Designing a nanobody against a bacterial FHA protein

Our target was a bacterial FHA protein, or possibly a single domain of it. The site lay mostly on beta strands, where a hydrophobic patch was bordered by exposed backbone and charged side chains.

The target sequence: MVLSKVVTTIGKPGVAVASITKRHQGHVLAHVEGPDRPLLNGTPMGESPVPLKHGDRITLAGTEMQFEQG

The starting binder, a nanobody: QVQLVESGGGPVEAGGSLRLSCAASGRTFDIEAMAWFRQAPGKEREFLSVLFLEVPLTSIADSVKGRFTMSRDPAKITVYLQMNGLKPEDTAVYYCAAYEPRDGDVVQPKDAEYDWGQGTQVTVSS

The predicted pose of the binder on its target:
């Protein structure tokens, strides 16, 4: 049996919460809850999960984070 | 329990550079993120940067963006803070912090419940 951290949950409850899920081919960002949608490169993300790419900027509950895939 | 050991602090001239290191040891399996904070005399602790260990995601505070960079050693749970263009205003005790998720917890860098290191002094002279 392999134990791994596949999903990372980030954000601020009541405001905006998102998840980043590890997949075979990379990482996927999804909005989990909250009235504010995550901003992906300055644009509110839609309803569907989106793949992340190197250099993507995610703004969530006022905090900007950068995705750096080597 | 987790032990965090900071190093690399000290005196430096304005405009100079320092690289802080923080090594995590002990019960490190559940650490999801590591962060740097600083506290100047008479001020509240200020968030600087966070790096997630399981996803390649980082955040850096606007006040130091472009001057400070956080990175990690891929072989162990050690993180670094590269500080360039140091100013007297950067004088503070710098703390390493580690975050383990709890049930129902969501990681918000400034509000997370961290385990803290002892701190390392950085003093920037003019």
């Amino acid at each position: 049996m392999v134990l791994s951290k596949v999903v990372t949950t980030i954000g601020k409850p009541g405001v905006a919460v998102a998840s980043i899920t590890k997949r075979h081919q990379g990482h996927v960002l999804a909005h989990v809850e909250g009235p504010d949608r995550p901003l992906l490169n300055g644009t509110p993300m839609g309803e569907s999960p989106v793949p992340l790419k190197h250099g993507d900027r995610i703004t969530l509950a006022g905090t900007e984070m950068q995705f750096e895939q080597g | 329990q987790v032990q965090l050991v900071e190093s690399g602090g000290g005196p430096v001239e304005a405009g100079g550079s320092l690289r802080l290191s923080c090594a995590a040891s002990g019960r490190t399996f559940d650490i999801e993120a590591m962060a740097w904070f600083r506290q100047a005399p008479g001020k509240e602790r200020e968030f600087l940067s966070v790096l997630f260990l399981e996803v390649p995601l980082t955040s850096i505070a606007d006040s130091v963006k472009g001057r400070f960079t956080m990175s990690r050693d891929p072989a162990k749970i050690t993180v670094y803070l590269q500080m360039n263009g140091l100013k007297p205003e950067d004088t503070a005790v710098y703390y390493c912090a580690a975050y383990e998720p709890r049930d129902g917890d969501v990681v918000q860098p400034k509000d997370a419940e961290y385990d803290w290191g002892q701190g390392t002094q950085v003093t920037v002279s003019s």

Every structure and outcome here was computed, and none was measured. Residues are numbered sequentially along each chain, without an antibody numbering scheme.

At the start, the binder's CDR2 loop supplied most of the contacts. Its F52, V55 and L57 covered the hydrophobic patch, while its P56, T58 and S59 hydrogen-bonded to the target backbone between E64 and E68. In CDR3, binder V106 and V107 lay along the target strand around G11.

1. We began with S59->L in CDR2. The serine had hydrogen-bonded to the backbone of target E64 and rested against M65. Upon this change, the complex was predicted to form less readily than with the starting design. Leucine touched target T63 and M65, and binder P109 met target I10, but the hydrogen bond was gone. The extra nonpolar contact probably could not replace a well-placed hydroxyl.

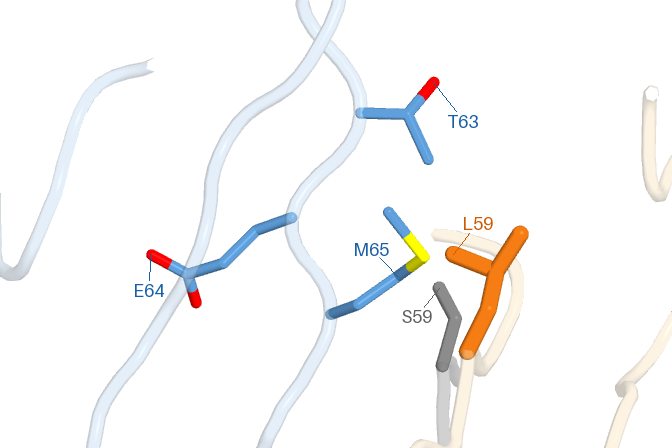
S59->L beside target T63, E64 and M65, with the old side chain gray, the new one orange and target residues blue. Dashes in these pictures mark polar contacts in a single prediction; some don't hold up in repeat predictions, and the text doesn't count them.

2. Next came D30->Y/L57->F. In CDR1, D30 had no lasting target contact, while L57 sat against target I20, M65 and F67. The computed verdict was a loss against the starting design. Y30 stayed off the target, and F57 kept leucine's partners while adding target I10, L52 and I58. The ring may have crowded the patch, although the two changes could not be separated.

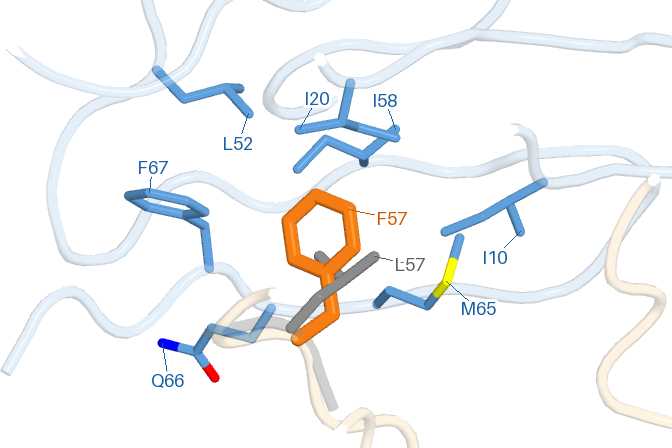
L57->F among target I10, I20, L52, I58, M65 and F67.

3. In L57->R/D111->K, the same leucine was replaced along with a CDR3 aspartate that grazed target K12. This binder was predicted to be far looser than the starting design. It could not be placed reliably on the target, so its contacts were unknown. A charge in the hydrophobic patch was a plausible cause, and repulsion between binder K111 and target K12 may have contributed.

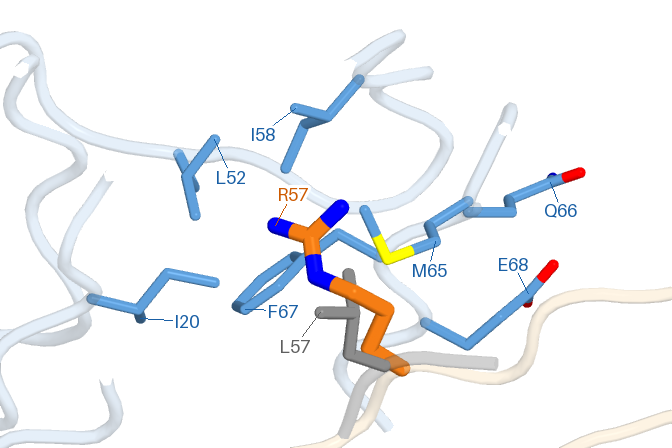
L57->R laid onto the earlier design's pose, near target I20, M65 and F67.

4. We tried Q108->H in CDR3, where glutamine had brushed target G11, K12, L60, A61 and T63. Modelled binding held about steady, and the starting design stayed. Histidine lay against target G11 and hydrogen-bonded to T63. That bond perhaps only repaid the cost of taking both partners away from water.

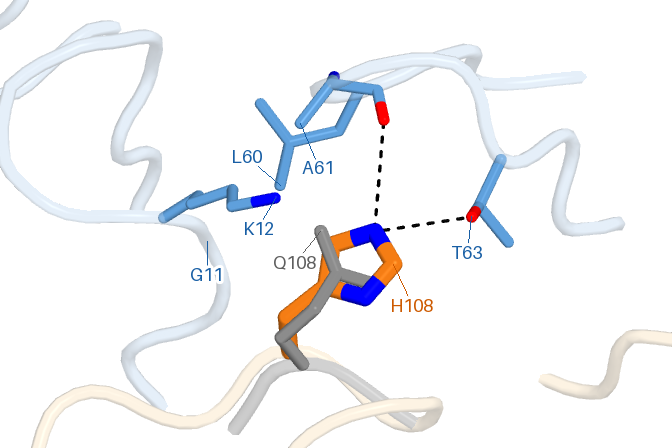
Q108->H near target G11, K12, L60, A61 and T63.

5. Variant P56->L/S59->W replaced the serine bonded to target E64 and a proline that nestled against target H27, F67, E68 and Q69, with a backbone hydrogen bond to E68. Predicted affinity fell far below the starting design's. L56 kept proline's contacts, while W59 touched target T63 and M65 without serine's bond. Binder E54 also switched a backbone hydrogen bond from target K22 to H27. Losing the hydroxyl, proline's rigidity or both may have unsettled the loop.

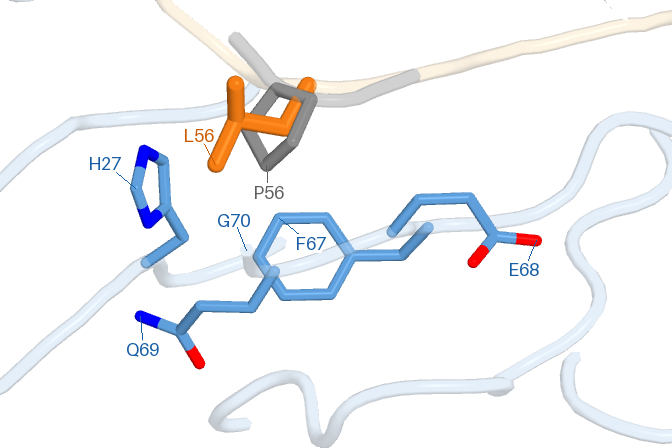
P56->L beside target H27, F67, E68 and Q69.

6. F52->Q exchanged a CDR2 ring that leaned on target I10 for a polar amide. With this change, the complex was expected to form far less readily than with the starting design. Glutamine found no lasting partner, and binder P56 lost touch with target H27. The ring probably both covered the isoleucine and helped seat the loop.

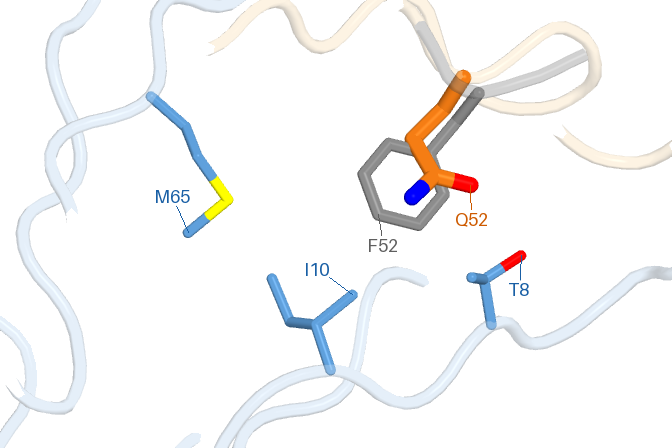
F52->Q near target T8, I10 and M65.

7. I31->L altered a CDR1 residue with no persistent target contact. The predicted verdict was a gain, and this became the best design so far. L31 also stayed off the target, but binder E32 now touched target K5, and binder P109 touched target I10. The benefit seemed indirect, perhaps because the differently branched side chain let the loops settle more comfortably.

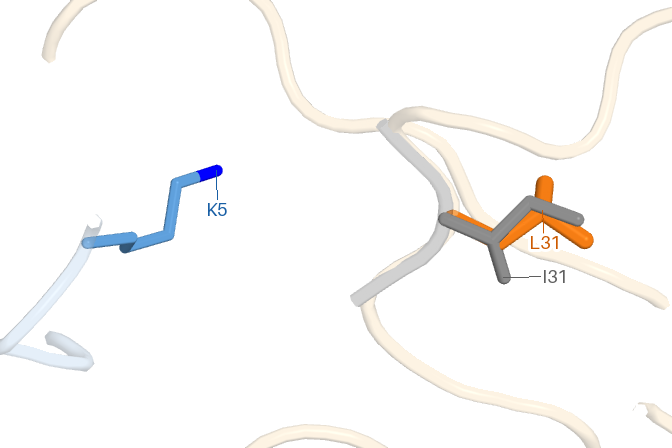
I31->L with target K5.

8. With L31 carried forward, P56->H replaced the proline lying against target H27, F67, E68 and Q69. The modelled binder was far looser than the best design so far. Histidine retained only the F67 contact and the backbone bond to E68. Binder E54 again moved its backbone bond from target K22 to H27, and binder V107 lost one to target T9. Proline's compact, rigid ring probably mattered to the seating of both CDR2 and CDR3.

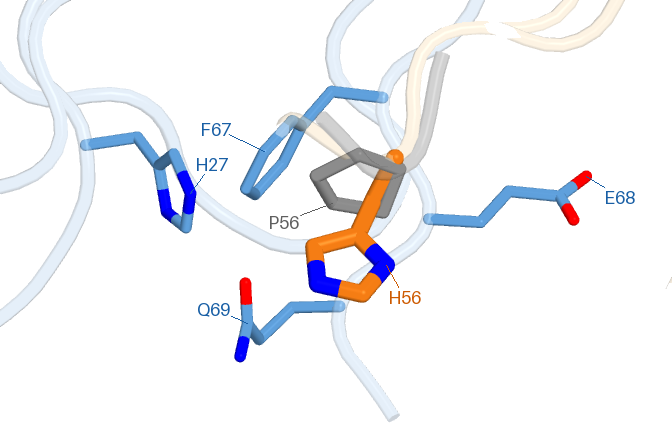
P56->H beside target H27, F67, E68 and Q69.

9. We then tried P109->K, at the CDR3 proline touching target I10. Predicted binding dropped sharply from the best design so far. Lysine made no stable contact, binder V106 left target P13 and V17, and binder V107 lost its backbone bond to target T9. A flexible, charged residue near this nonpolar surface may have disturbed the neighboring stretch of CDR3.

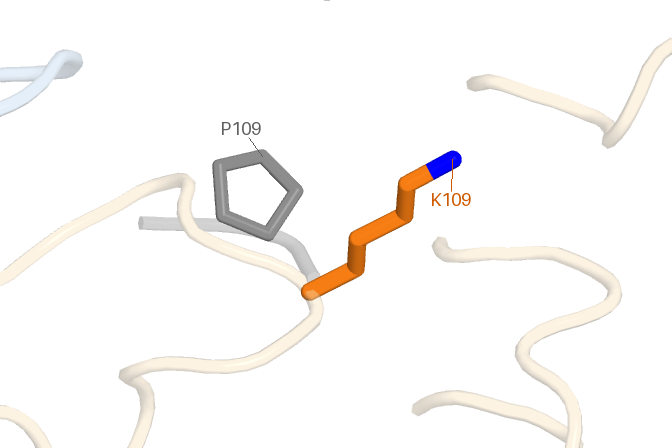
P109->K, with the old binder laid onto the new pose.

10. Variant V55->I/P101->Y changed a CDR2 valine then touching target I20 and H27, and a CDR3 proline with no regular partner. Computed affinity increased, making this the best design so far. I55 kept valine's contacts and also reached target T8, while Y101 lay against target K5. Fuller coverage of the patch or a ring along the lysine's hydrocarbon chain could have helped, but neither change was tested alone.

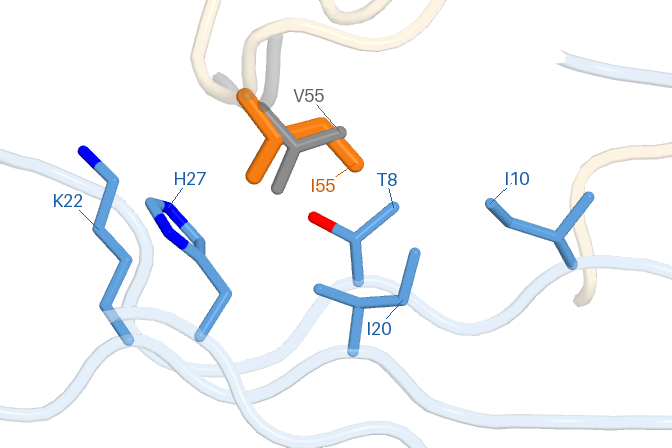
V55->I among target T8, I10, I20, K22 and H27.

11. On the design carrying L31, I55 and Y101 came E54->S/Q108->D. E54 had a salt bridge and a backbone hydrogen bond to target K22, and Q108 rested on target K12 and P13. Upon these changes, the complex was predicted to form about as readily, so neither was kept. S54 only skimmed the target, D108 formed a salt bridge with target K12, and binder F29 and L53 reached target L3 and V2, respectively. These gains may have offset the lost bonds.

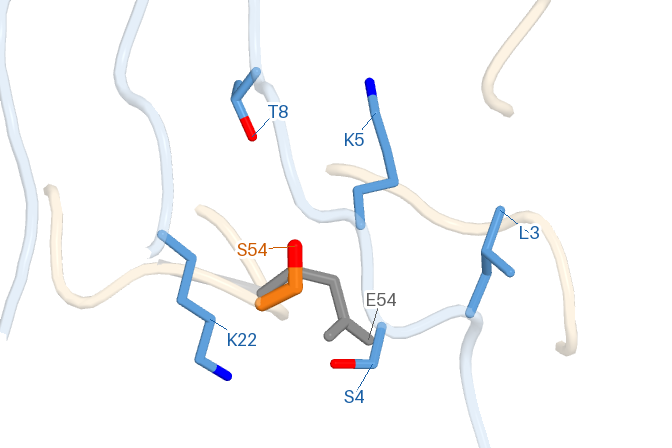
E54->S near target L3, S4, K5, T8 and K22.

12. P56->V returned to the proline beside target H27, F67, E68 and Q69. The computed verdict was a large loss against the best design so far. Valine held on to E68 alone, backbone bond included, and binder E54 lost its backbone bond to target K22. Since even a small hydrophobic replacement fared badly, the position probably depended on proline's shape and backbone constraint.

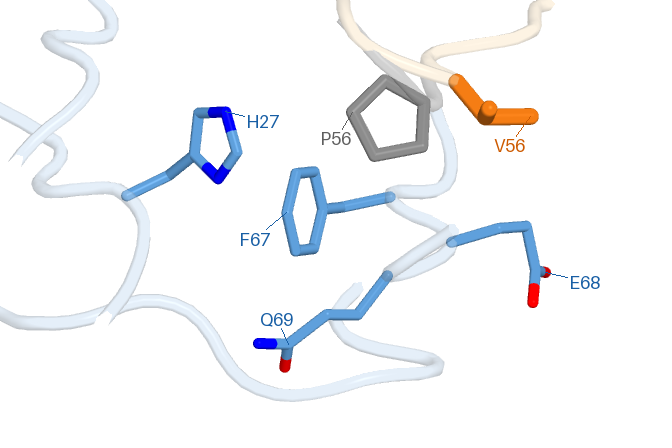
P56->V beside target H27, F67, E68 and Q69.

13. Q108->D was then made alone, replacing the glutamine against target K12 and P13. The binder was predicted to be on par with the best design so far, which stayed. Binder D108 and D111 both formed salt bridges with target K12, while binder P109 left target I10. Exposed charge pairs compete with water, which may explain why they brought no clear advantage.

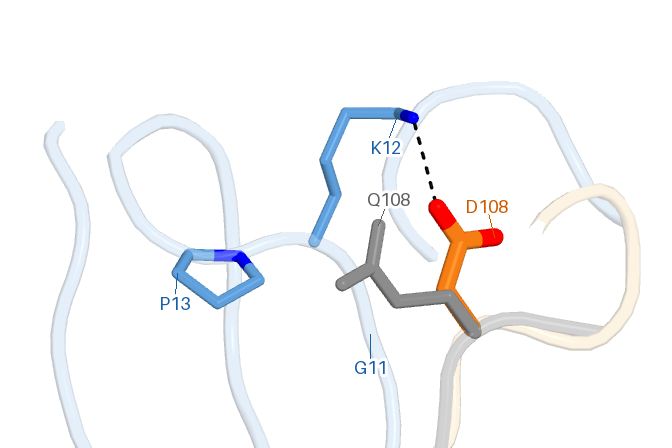
Q108->D beside target G11, K12 and P13.

14. We tried P109->I, again replacing the proline on target I10. Modelled binding held roughly level, and the change was set aside. Isoleucine only brushed target T63 and M65, and binder Q108 lost contact with target K12. Proline thus seemed dispensable in this design, suggesting that the earlier loss owed more to lysine itself, although the background had also changed.

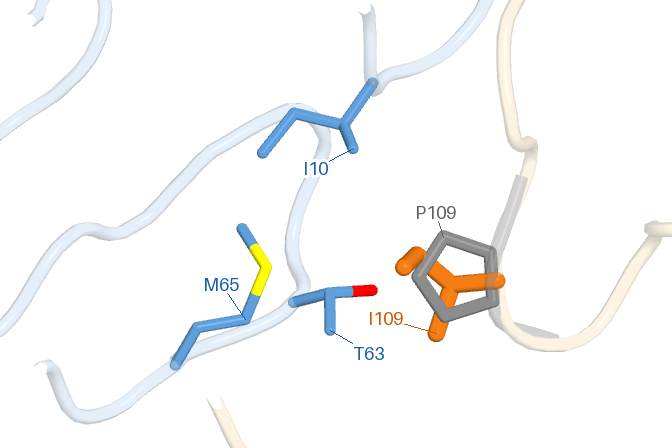
P109->I near target I10, T63 and M65.

15. Variant L53->W enlarged a CDR2 residue that had no lasting target contact. Predicted affinity about matched the best design so far, so leucine stayed. W53 and binder L31 touched target V2, and binder T28 and F29 reached target M1 and L3, while binder E32 left target K5. Chain ends are often mobile, so contacts there may have been worth little.

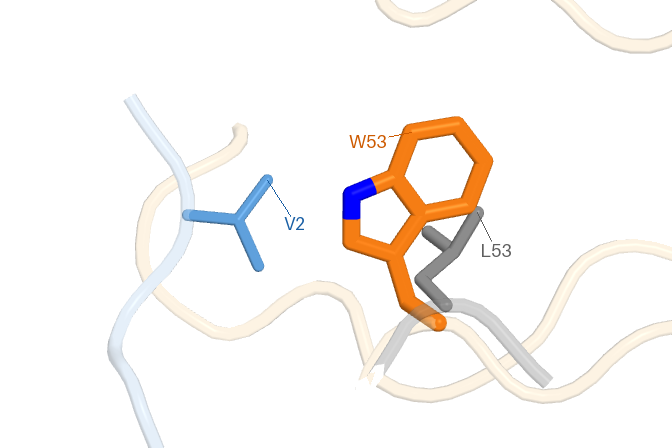
L53->W beside target V2.

16. L53->W/A112->V paired that change with one in CDR3, and neither original residue had a steady hold on the target. With both, the complex was expected to form less readily than with the best design so far. W53 again met target V2, V112 found no partner, and the binder's E32 and P109 lost their contacts with target K5 and I10. Because tryptophan alone was neutral, suspicion fell on valine or the combination, though the contacts gave no clear reason.

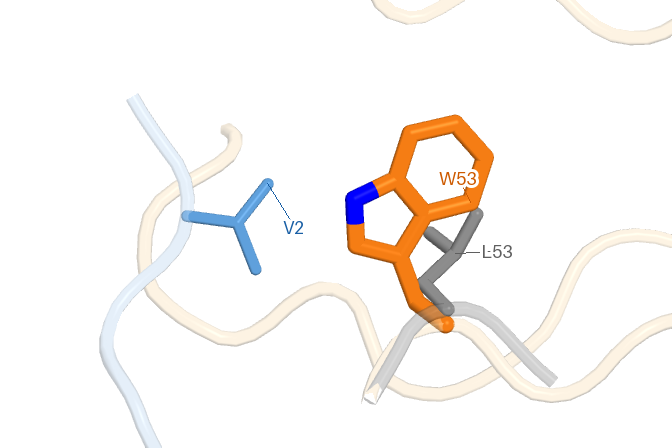
L53->W in the paired variant, beside target V2.

17. Y101->W swapped the CDR3 tyrosine lying on target K5 for a larger aromatic. The predicted verdict was neutral, and tyrosine stayed. Tryptophan rested on the same lysine, suggesting that either ring could supply this contact and that extra size added little.

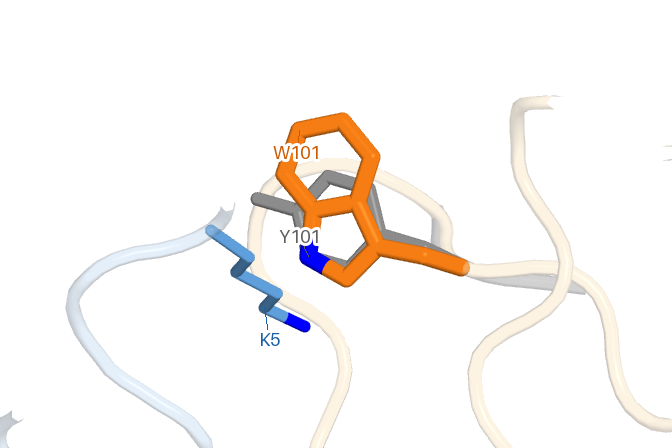
Y101->W beside target K5.

18. E100->R reversed the charge of a CDR3 residue without a consistent target partner. The modelled binder was on par with the best design so far, and the change was not kept. Arginine likewise stayed clear of the target, which probably explained the indifference.

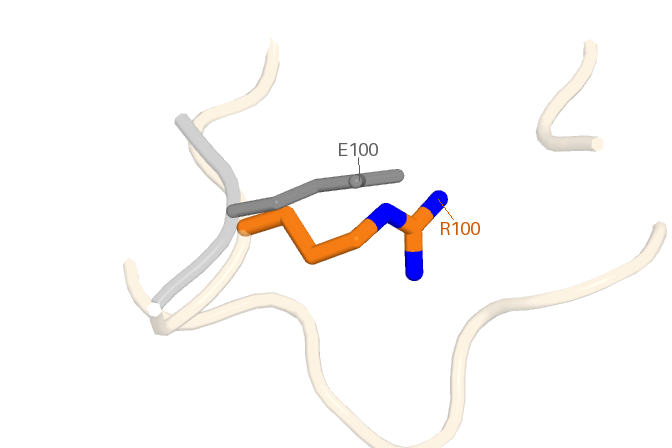
E100->R on the binder, with no target residue close enough to draw.

19. We tried E54->S/D103->P, replacing the glutamate bonded to target K22 and a CDR3 aspartate with no lasting contact. Predicted binding held about steady, leaving the best design so far in place. S54 only grazed target L3, K5, T8 and K22, and P103 stayed off the target. Binder F29 and L53 again reached target L3 and V2, while binder I55 left target H27. The bonds to K22 again appeared replaceable.

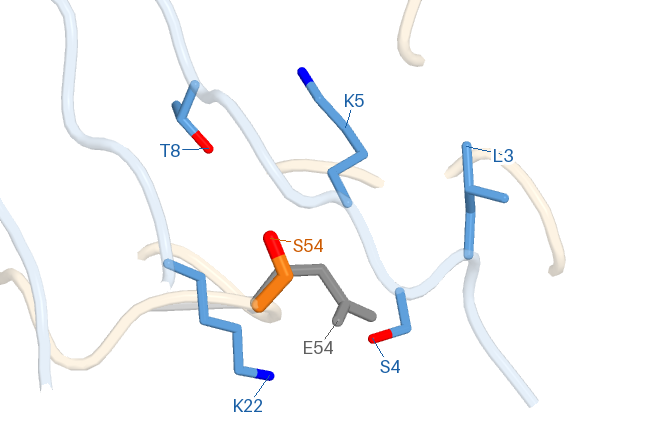
E54->S with target L3, S4, K5, T8 and K22.

The best design overall was variant 10, carrying I31->L/V55->I/P101->Y. It was predicted to bind far better than the start, and its interface was modelled with confidence.

Its sequence: QVQLVESGGGPVEAGGSLRLSCAASGRTFDLEAMAWFRQAPGKEREFLSVLFLEIPLTSIADSVKGRFTMSRDPAKITVYLQMNGLKPEDTAVYYCAAYEYRDGDVVQPKDAEYDWGQGTQVTVSS

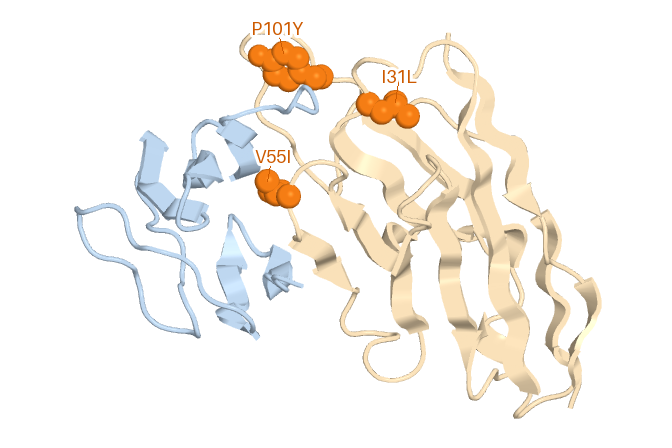
The final complex, with the target pale blue, the binder pale orange and side chains that differ from the start as orange spheres.

So what did this target want? The predictions favored a CDR2 that combined hydrophobic cover with backbone pairing. On the binder, that meant an aromatic F52 over target T8 and I10, a branched I55 against target I20, and a medium-sized aliphatic L57 among target I20, M65 and F67. Binder P56 and T58 paired with the backbone of target E68 and Q66, the small hydroxyl of binder S59 reached the backbone of target E64, and binder K65 formed a salt bridge with that glutamate.

In CDR3, binder V106 and V107 held the target strand from T9 to G11, though neither was varied. The predictions also favored leucine at binder position 31, and accepted either tyrosine or tryptophan at 101 against target K5. Binder positions 53, 54, 100 and 108 tolerated change, but new salt bridges to target K12 or contacts with the target's N-terminus brought no net gain.

The predictions argued against replacing binder P56, making position 52 polar or putting lysine at 109. They also disfavored bulky side chains at 59 and, on the evidence of paired changes only, a ring or a positive charge at 57 and valine at 112.